A protein surface crowded with arginines poses a problem of balance: a partner must accommodate their positive charges while covering the nonpolar groups exposed between them. The site considered here, on a zinc finger CGNR domain-containing protein from Actinomycetes, consisted mostly of loops that mixed arginines with alanines, a tryptophan and a methionine.

Target sequence: MSGDQGNDWVWYGDRVCVDFINTRRDRWSGEGRELLREPEDLVAWFAAAGIGGSCRAVDGAVLAEAVELREAIDAGVRAVVAGDPFPASARDVLNVWLTRAAERPARLEIRDGVPELRPGVPPVDGRGALTRIAVDAAEVFGGDLRERLRICGGERCGARFLDNSAARRRRWCRMSTCGNRAKAAQHRRSAAAP

Starting binder, a three-helix miniprotein: SAEEYMEALFKDFQDDYEEFEENYLAQHDVAELSAESKAKLAELMAAAQEMEQLYYDAKDNGIPFDVEAFLDNHDAFSDLAHELRSQ

The two are predicted to dock like this:
């Protein structure tokens, strides 16, 4: 089971919510290219992202919710980058997930007579993984990182990324993943070599 | 601090240069590039050399770090790298 981990996943490694919205590739075309086609794709992505644990509870309903969350986050990114008002519909979708995050609060436990604080944790399942992503997105939109959100200017890219540079002036995502053109050209040259 | 900012700017450039090296220079035979691409590559390398000069002049020789000149060269570097990759 090599898994289809190479379903053209891209990893910028900065925030999981940004890597999540890039699971729809080629957004420059408007229609894009969907990498999350089946529940199993979402499970594989959670595993590759290091979230979600054993996600046996991912079904078609969870996949639909994941796609809804992803597109709400992307609408938010597009609005922020354009300097437009944040979409109320994206806020509302995110807030559903933030409400779910609050349902698992921190708890004080007693072990051998000694108190221990157990921090709140999302469930170890598909919706728990989506909850973590929504919290991450809310932290980005509601904080200083919002101003670092970018959409890559590469002709056939459109990847969403965070500009963590000191000057905050980046226009393109990482060269190694930009549009996947460099990787495709490298593979063709390598395959042609004797 | 001003020194911390200088170091962060230089690290950003170093990361970008390494990425260009891995994803363009390692993938092309420079001798086979068009005359136009060779000229752009030479300009890119000159911008990189200027950024190094500005940094080490400040770090080693006490010359004030010219942030505006550094950023102008970094922008030129990024533009040329994008143009070269797009060919």
């Amino acid at each position: 089971m090599s898994g289809d981990q190479g379903n053209d996943w891209v990893w910028y490694g900065d925030r999981v919510c940004v890597d999540f919205i890039n699971t729809r590739r080629d957004r420059w075309s408007g229609e894009g290219r969907e990498l999350l086609r089946e529940p199993e794709d979402l499970v594989a992505w959670f595993a590759a992202a290091g979230i979600g644990g054993s996600c046996r509870a991912v079904d078609g309903a969870v996949l639909a919710e994941a796609v809804e969350l992803r597109e709400a986050i992307d609408a938010g990114v597009r609005a922020v980058v354009a300097g437009d008002p944040f979409p109320a519909s994206a806020r509302d979708v995110l807030n559903v997930w933030l409400t779910r995050a609050a349902e698992r609060p921190a708890r004080l436990e007693i072990r051998d007579g000694v108190p221990e604080l157990r921090p709140g944790v999302p469930p170890v399942d598909g919706r728990g993984a989506l909850t973590r992503i929504a919290v991450d997105a809310a932290e980005v939109f509601g904080g200083d990182l919002r101003e670092r959100l970018r959409i890559c200017g590469g002709e056939r890219c459109g990847a969403r990324f965070l500009d963590n540079s000191a000057a905050r002036r980046r226009r393109w995502c990482r060269m190694s993943t930009c549009g996947n053109r460099a990787k495709a050209a490298q593979h063709r040259r390598s395959a042609a070599a004797p | 601090s001003a020194e911390e900012y200088m170091e962060a700017l230089f690290k950003d450039f170093q990361d970008d240069y390494e990425e260009f090296e891995e994803n363009y220079l390692a993938q092309h035979d420079v001798a086979e590039l068009s005359a136009e691409s060779k000229a752009k590559l030479a300009e890119l390398m000159a911008a990189a050399q200027e950024m190094e000069q500005l940094y080490y002049d400040a770090k080693d020789n006490g010359i004030p770090f010219d942030v505006e000149a550094f950023l102008d060269n970094h922008d030129a570097f990024s533009d040329l790298a994008h143009e070269l990759r797009s060919q």

All structures and effects on binding were computed from models of the interface, not measured. The binder had 87 residues, so every higher residue number belongs to the target. Each mutant was made from, and compared with, the baseline, the best design up to that point.

## Mutant 1: Leu9 and Asp75

In p.Leu9Met + p.Asp75His, the binder gave up a helix 1 leucine resting on target Ala166 and Ala167 and a helix 3 aspartate paired with Arg169. Predicted binding was weaker, and the baseline stayed. No reliable docking emerged; loss of the salt bridge was a plausible cause, although the mutations were not separated.

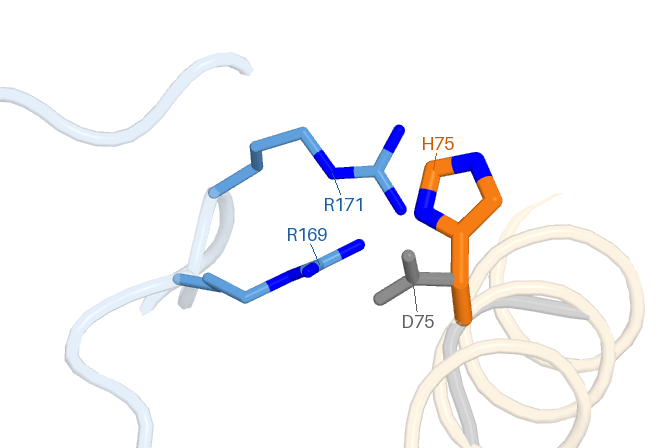
The p.Asp75His mutation, overlaid on the earlier pose near Arg169 and Arg171, with the old side chain gray, the new one orange and target residues blue. The close-ups each come from a single predicted structure, whose polar contacts are dashed; the discussion ignores those that don't recur across predictions.

## Mutant 2: Gln14 and Ala39

The pair p.Gln14Glu + p.Ala39Glu added acids to helices 1 and 2, at positions without steady target contact. Predicted affinity decreased, and both were dropped. The binder could not be placed with confidence, which the original contacts did not explain.

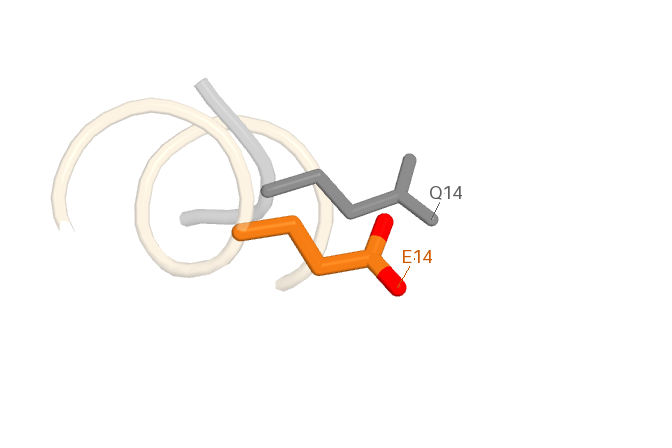
The p.Gln14Glu mutation, with no target residue near enough to draw.

## Mutant 3: Asn23 and Ser78

Before p.Asn23Phe + p.Ser78Ala, the helix 1 asparagine lay against target Met175 and Ser176, and the helix 3 serine against Trp172. This mutant had stronger predicted binding and became the baseline. Phe23 rested on Ser176, Ala78 grazed Arg171 and Trp172, and the backbone of binder Arg85 gained a hydrogen bond to Arg181. Less polar side chains may have been easier to bury here.

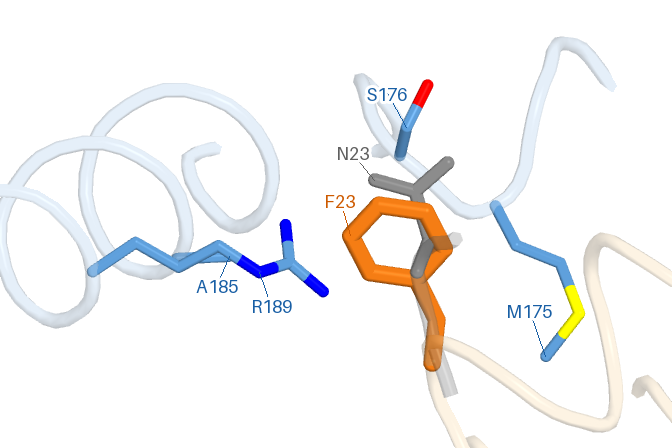
The p.Asn23Phe mutation with target Met175, Ser176, Ala185 and Arg189.

## Mutant 4: Asp16 and Glu19

Two helix 1 acids changed in p.Asp16Tyr + p.Glu19Asp. Asp16 had paired with target Arg170, while Glu19 had paired with Arg174, lain along it and Met175, and hydrogen-bonded to the Met175 backbone. Predicted affinity decreased sharply, so neither mutation was kept. The model gave no dependable complex, perhaps because removing one carboxylate and shortening the reach of another disrupted this polar network.

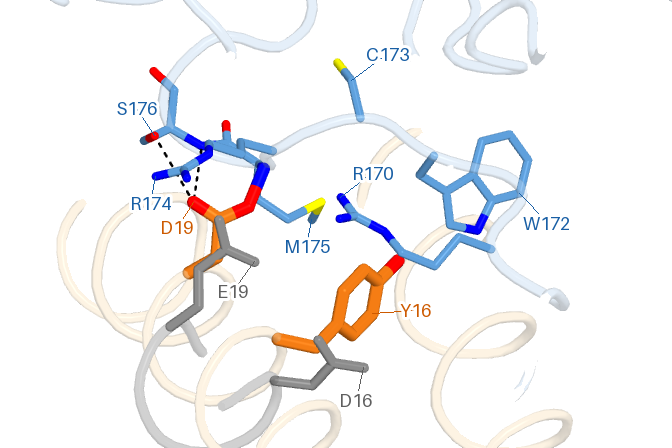
The p.Asp16Tyr + p.Glu19Asp mutations near target Arg170, Arg174 and Met175.

## Mutant 5: Phe20 and Phe23

With p.Phe20Trp + p.Phe23Tyr, larger aromatics replaced the rings touching target Met175 and Ser176, respectively. Predicted binding was essentially unchanged, and the baseline stood. Each ring kept its partner, although binder Arg85 lost its backbone bond to Arg181. Both positions seemed to tolerate extra aromatic bulk.

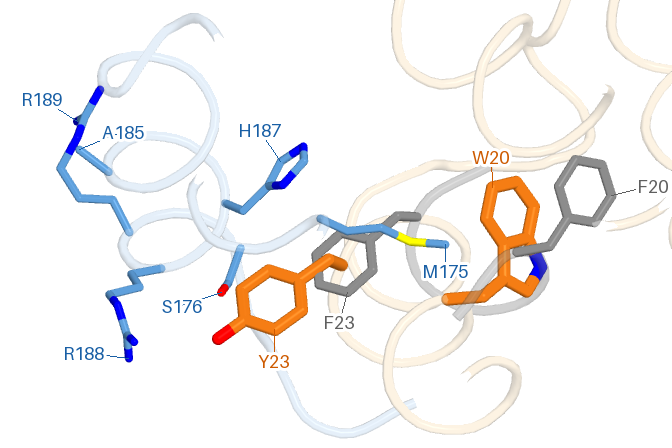
The p.Phe20Trp + p.Phe23Tyr mutations with target residues including Met175, Ser176 and Arg188.

## Mutant 6: Arg85 and Ser86

The end of helix 3 received p.Arg85His + p.Ser86Met. Arg85 had touched target Met175, Cys178 and the like-charged Arg181, which Ser86 only brushed. Predicted affinity increased, and both mutations were carried forward. His85 preserved the contact with Met175 and a hydrogen bond to its backbone, Met86 settled on Cys178, and binder Asp79 gained contact with Trp172. Relief of charge repulsion, added nonpolar contact or both could account for the gain.

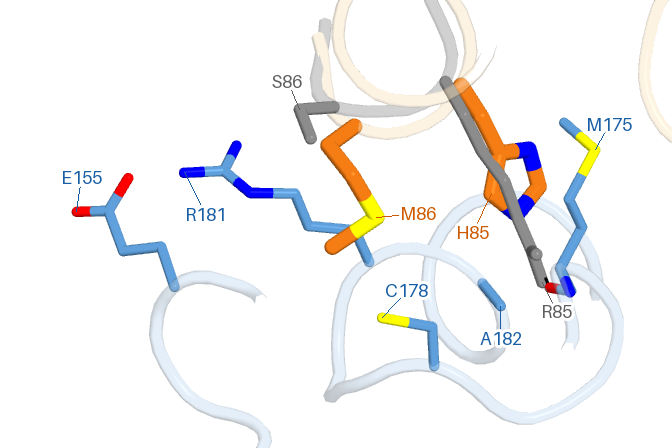
The p.Arg85His + p.Ser86Met mutations near target Met175, Cys178 and Arg181, with the old binder overlaid on the new pose.

## Mutant 7: Asp12 and Ala78

The mutations p.Asp12Ser + p.Ala78Met replaced an aspartate that touched target Ser165 and hydrogen-bonded to the Ala166 backbone, and an alanine now seated against Trp172. Much weaker predicted binding ruled the pair out. No trustworthy arrangement was found; serine may have failed to reach the backbone, or methionine may have crowded the tryptophan.

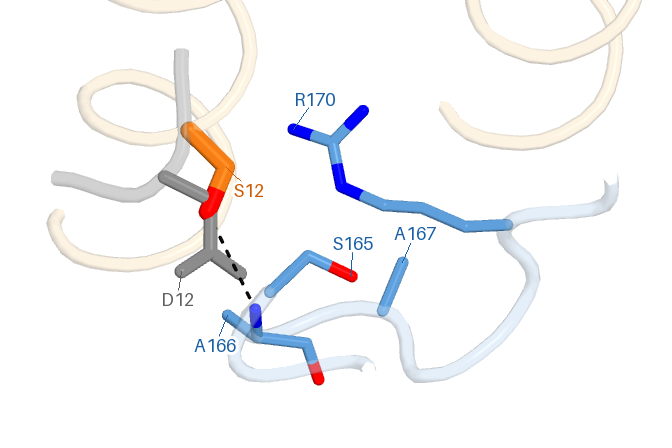
The p.Asp12Ser mutation with target Ser165, Ala166, Ala167 and Arg170.

## Mutant 8: Ala35

In helix 2, p.Ala35Pro altered a residue with no lasting target contact. Predicted affinity held about level, and alanine was retained. Proline also found no partner, and its location near the start of the helix probably made its rigid ring tolerable.

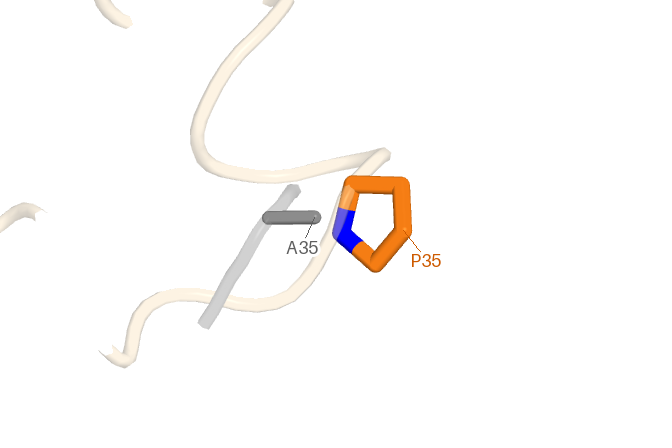
The p.Ala35Pro mutation, with no target residue within drawing range.

## Mutant 9: Tyr5 and Phe23

Helix 1 was changed by p.Tyr5Phe + p.Phe23Pro, where Tyr5 had covered target Ala166 and Phe23 had met both Met175 and Ser176. Predicted binding was far weaker, and the mutant was discarded. Its placement was uncertain. Proline, which lacks an amide hydrogen, may have distorted the helix as well as removing the aromatic contact, though the lost tyrosine hydroxyl could also have mattered.

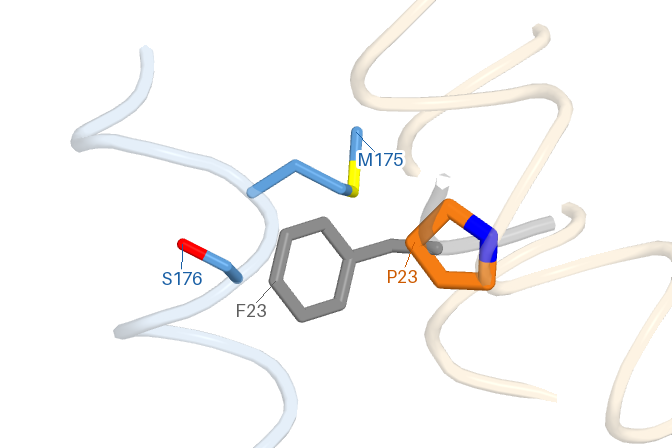
The p.Phe23Pro mutation beside target Met175 and Ser176.

## Mutant 10: Glu50

The mutation p.Glu50Thr removed a helix 2 charge that had no regular partner on the target. There was no appreciable change in predicted binding, and the baseline remained. Threonine likewise stayed out of the interface, which presumably explained the indifference.

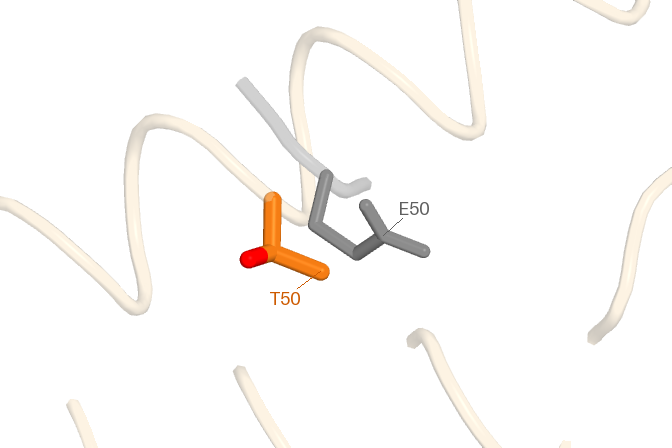
The p.Glu50Thr mutation, too far from the target for any of its residues to appear.

## Mutant 11: Phe23

The reversion p.Phe23Asn took away the ring lying on target Met175 and Ser176. Predicted affinity decreased steeply, so phenylalanine stayed. The binder shifted, with Asn23 touching only Ser176. Binder Glu19 gained a hydrogen bond to Ser176, but both it and Phe20 lost their hold on Met175. This single mutation suggested that the ring helped to seat its neighbors on the methionine.

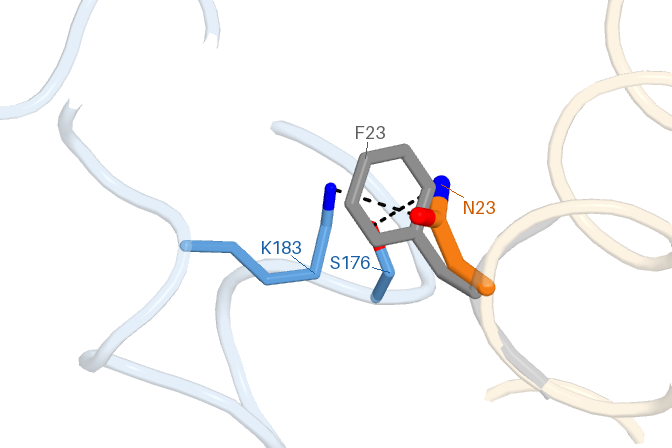
The p.Phe23Asn mutation near target Ser176 and Lys183, with the old binder overlaid on the new pose.

## Mutant 12: Val67 and Asp79

In p.Val67Glu + p.Asp79Leu, helix 3 lost a valine without steady target contact and an aspartate that paired with Arg171 and touched Trp172. Predicted binding became stronger, making this the baseline. Glu67 made no stable contact, while Leu79 lay on Trp172. Leucine may have suited the indole ring well enough to outweigh the lost salt bridge, though Glu67 could have added long-range attraction to the positive site.

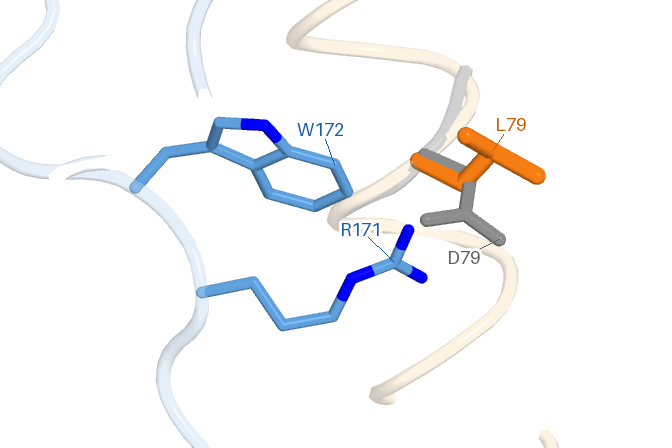
The p.Asp79Leu mutation beside target Arg171 and Trp172.

## Mutant 13: Phe20 and Asp75

The combination p.Phe20Leu + p.Asp75Trp replaced a ring on target Met175 and the acid paired with Arg169. A large decrease in predicted affinity followed, and neither mutation was adopted. No convincing complex was modelled. As in mutant 1, loss of the Asp75 salt bridge was a candidate cause, again confounded by a second change.

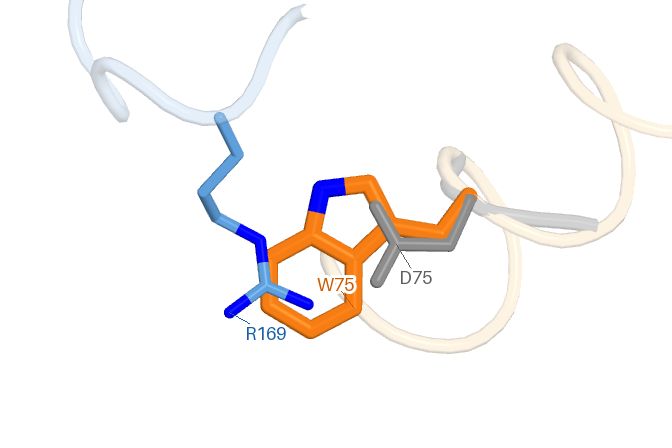
The p.Asp75Trp mutation, overlaid on the earlier pose beside target Arg169.

## Mutant 14: Tyr5 and Phe23

Two rings were removed by p.Tyr5Met + p.Phe23Ala, one from target Ala166 and the other from Met175 and Ser176. Predicted binding weakened, leaving the baseline in place. Met5 scarcely reached Ala166, and Ala23 touched Met175. The binder moved, gaining helix 3 contacts with Ala167, Arg169 and Trp172 but losing the hydrogen bonds of His82 and His85. Apparently the gains did not make up for the missing rings and bonds.

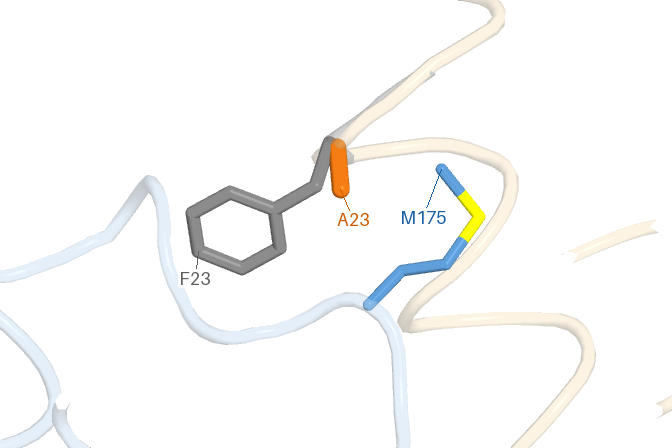
The p.Phe23Ala mutation near target Met175, with the old binder overlaid on the new pose.

## Mutant 15: Glu19

The mutation p.Glu19Phe replaced the glutamate that lay along target Arg174 and Met175 and hydrogen-bonded to the latter's backbone. Predicted affinity increased, and the change was kept. Phe19 covered the same two residues as the binder shifted. Binder Asp16 gained a salt bridge to Arg174, and Leu71 reached Ala167 and formed a backbone hydrogen bond to Arg169. Phe23 left Met175, and the hydrogen bonds of His82 and His85 disappeared. The ring probably suited the methionine and the arginine's aliphatic stem, while Asp16 met the charge.

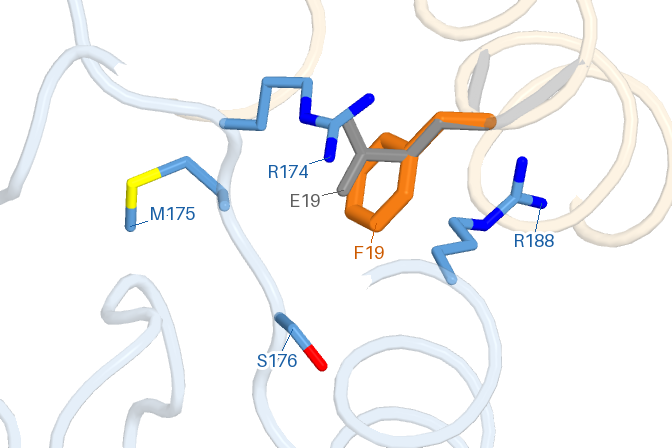
The p.Glu19Phe mutation near target Arg174, Met175, Ser176 and Arg188, with the old binder overlaid on the new pose.

## What the target favored

Mutant 15 was the best design, with far stronger predicted binding than the starting binder. It carried p.Glu19Phe + p.Asn23Phe + p.Val67Glu + p.Ser78Ala + p.Asp79Leu + p.Arg85His + p.Ser86Met.

Final sequence: SAEEYMEALFKDFQDDYEFFEEFYLAQHDVAELSAESKAKLAELMAAAQEMEQLYYDAKDNGIPFDEEAFLDNHDAFALLAHELHMQ

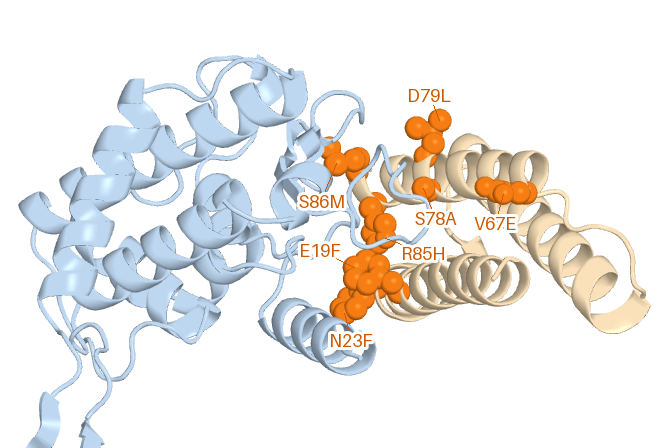
The whole final complex, with the target pale blue, the binder pale orange and side chains that differ from the start as orange spheres.

The predictions favored largely nonpolar cover from helices 1 and 3. Binder Ala78, Leu79 and His82 met target Trp172; Phe19, His82 and His85 met Met175; and Tyr5, Leu9 and Leu71 covered the Ala166–Ala167 patch. Single mutations supported aromatic rings at positions 19 and 23, the latter finally resting on Arg181 and Ala184. Around these contacts, binder acids at 16, 22, 72 and 75 paired with target arginines, and Asp12 held the Ala166 backbone.

The predictions disfavored asparagine at position 23 and, on the less certain evidence of paired mutations, alanine or proline there, bulk at 78, arginine at 85, and loss of the aspartates at 12, 16 or 75. Extra negative charge was no general remedy: the models favored acids placed to meet particular partners, around hydrophobic side chains facing the tryptophan and methionine.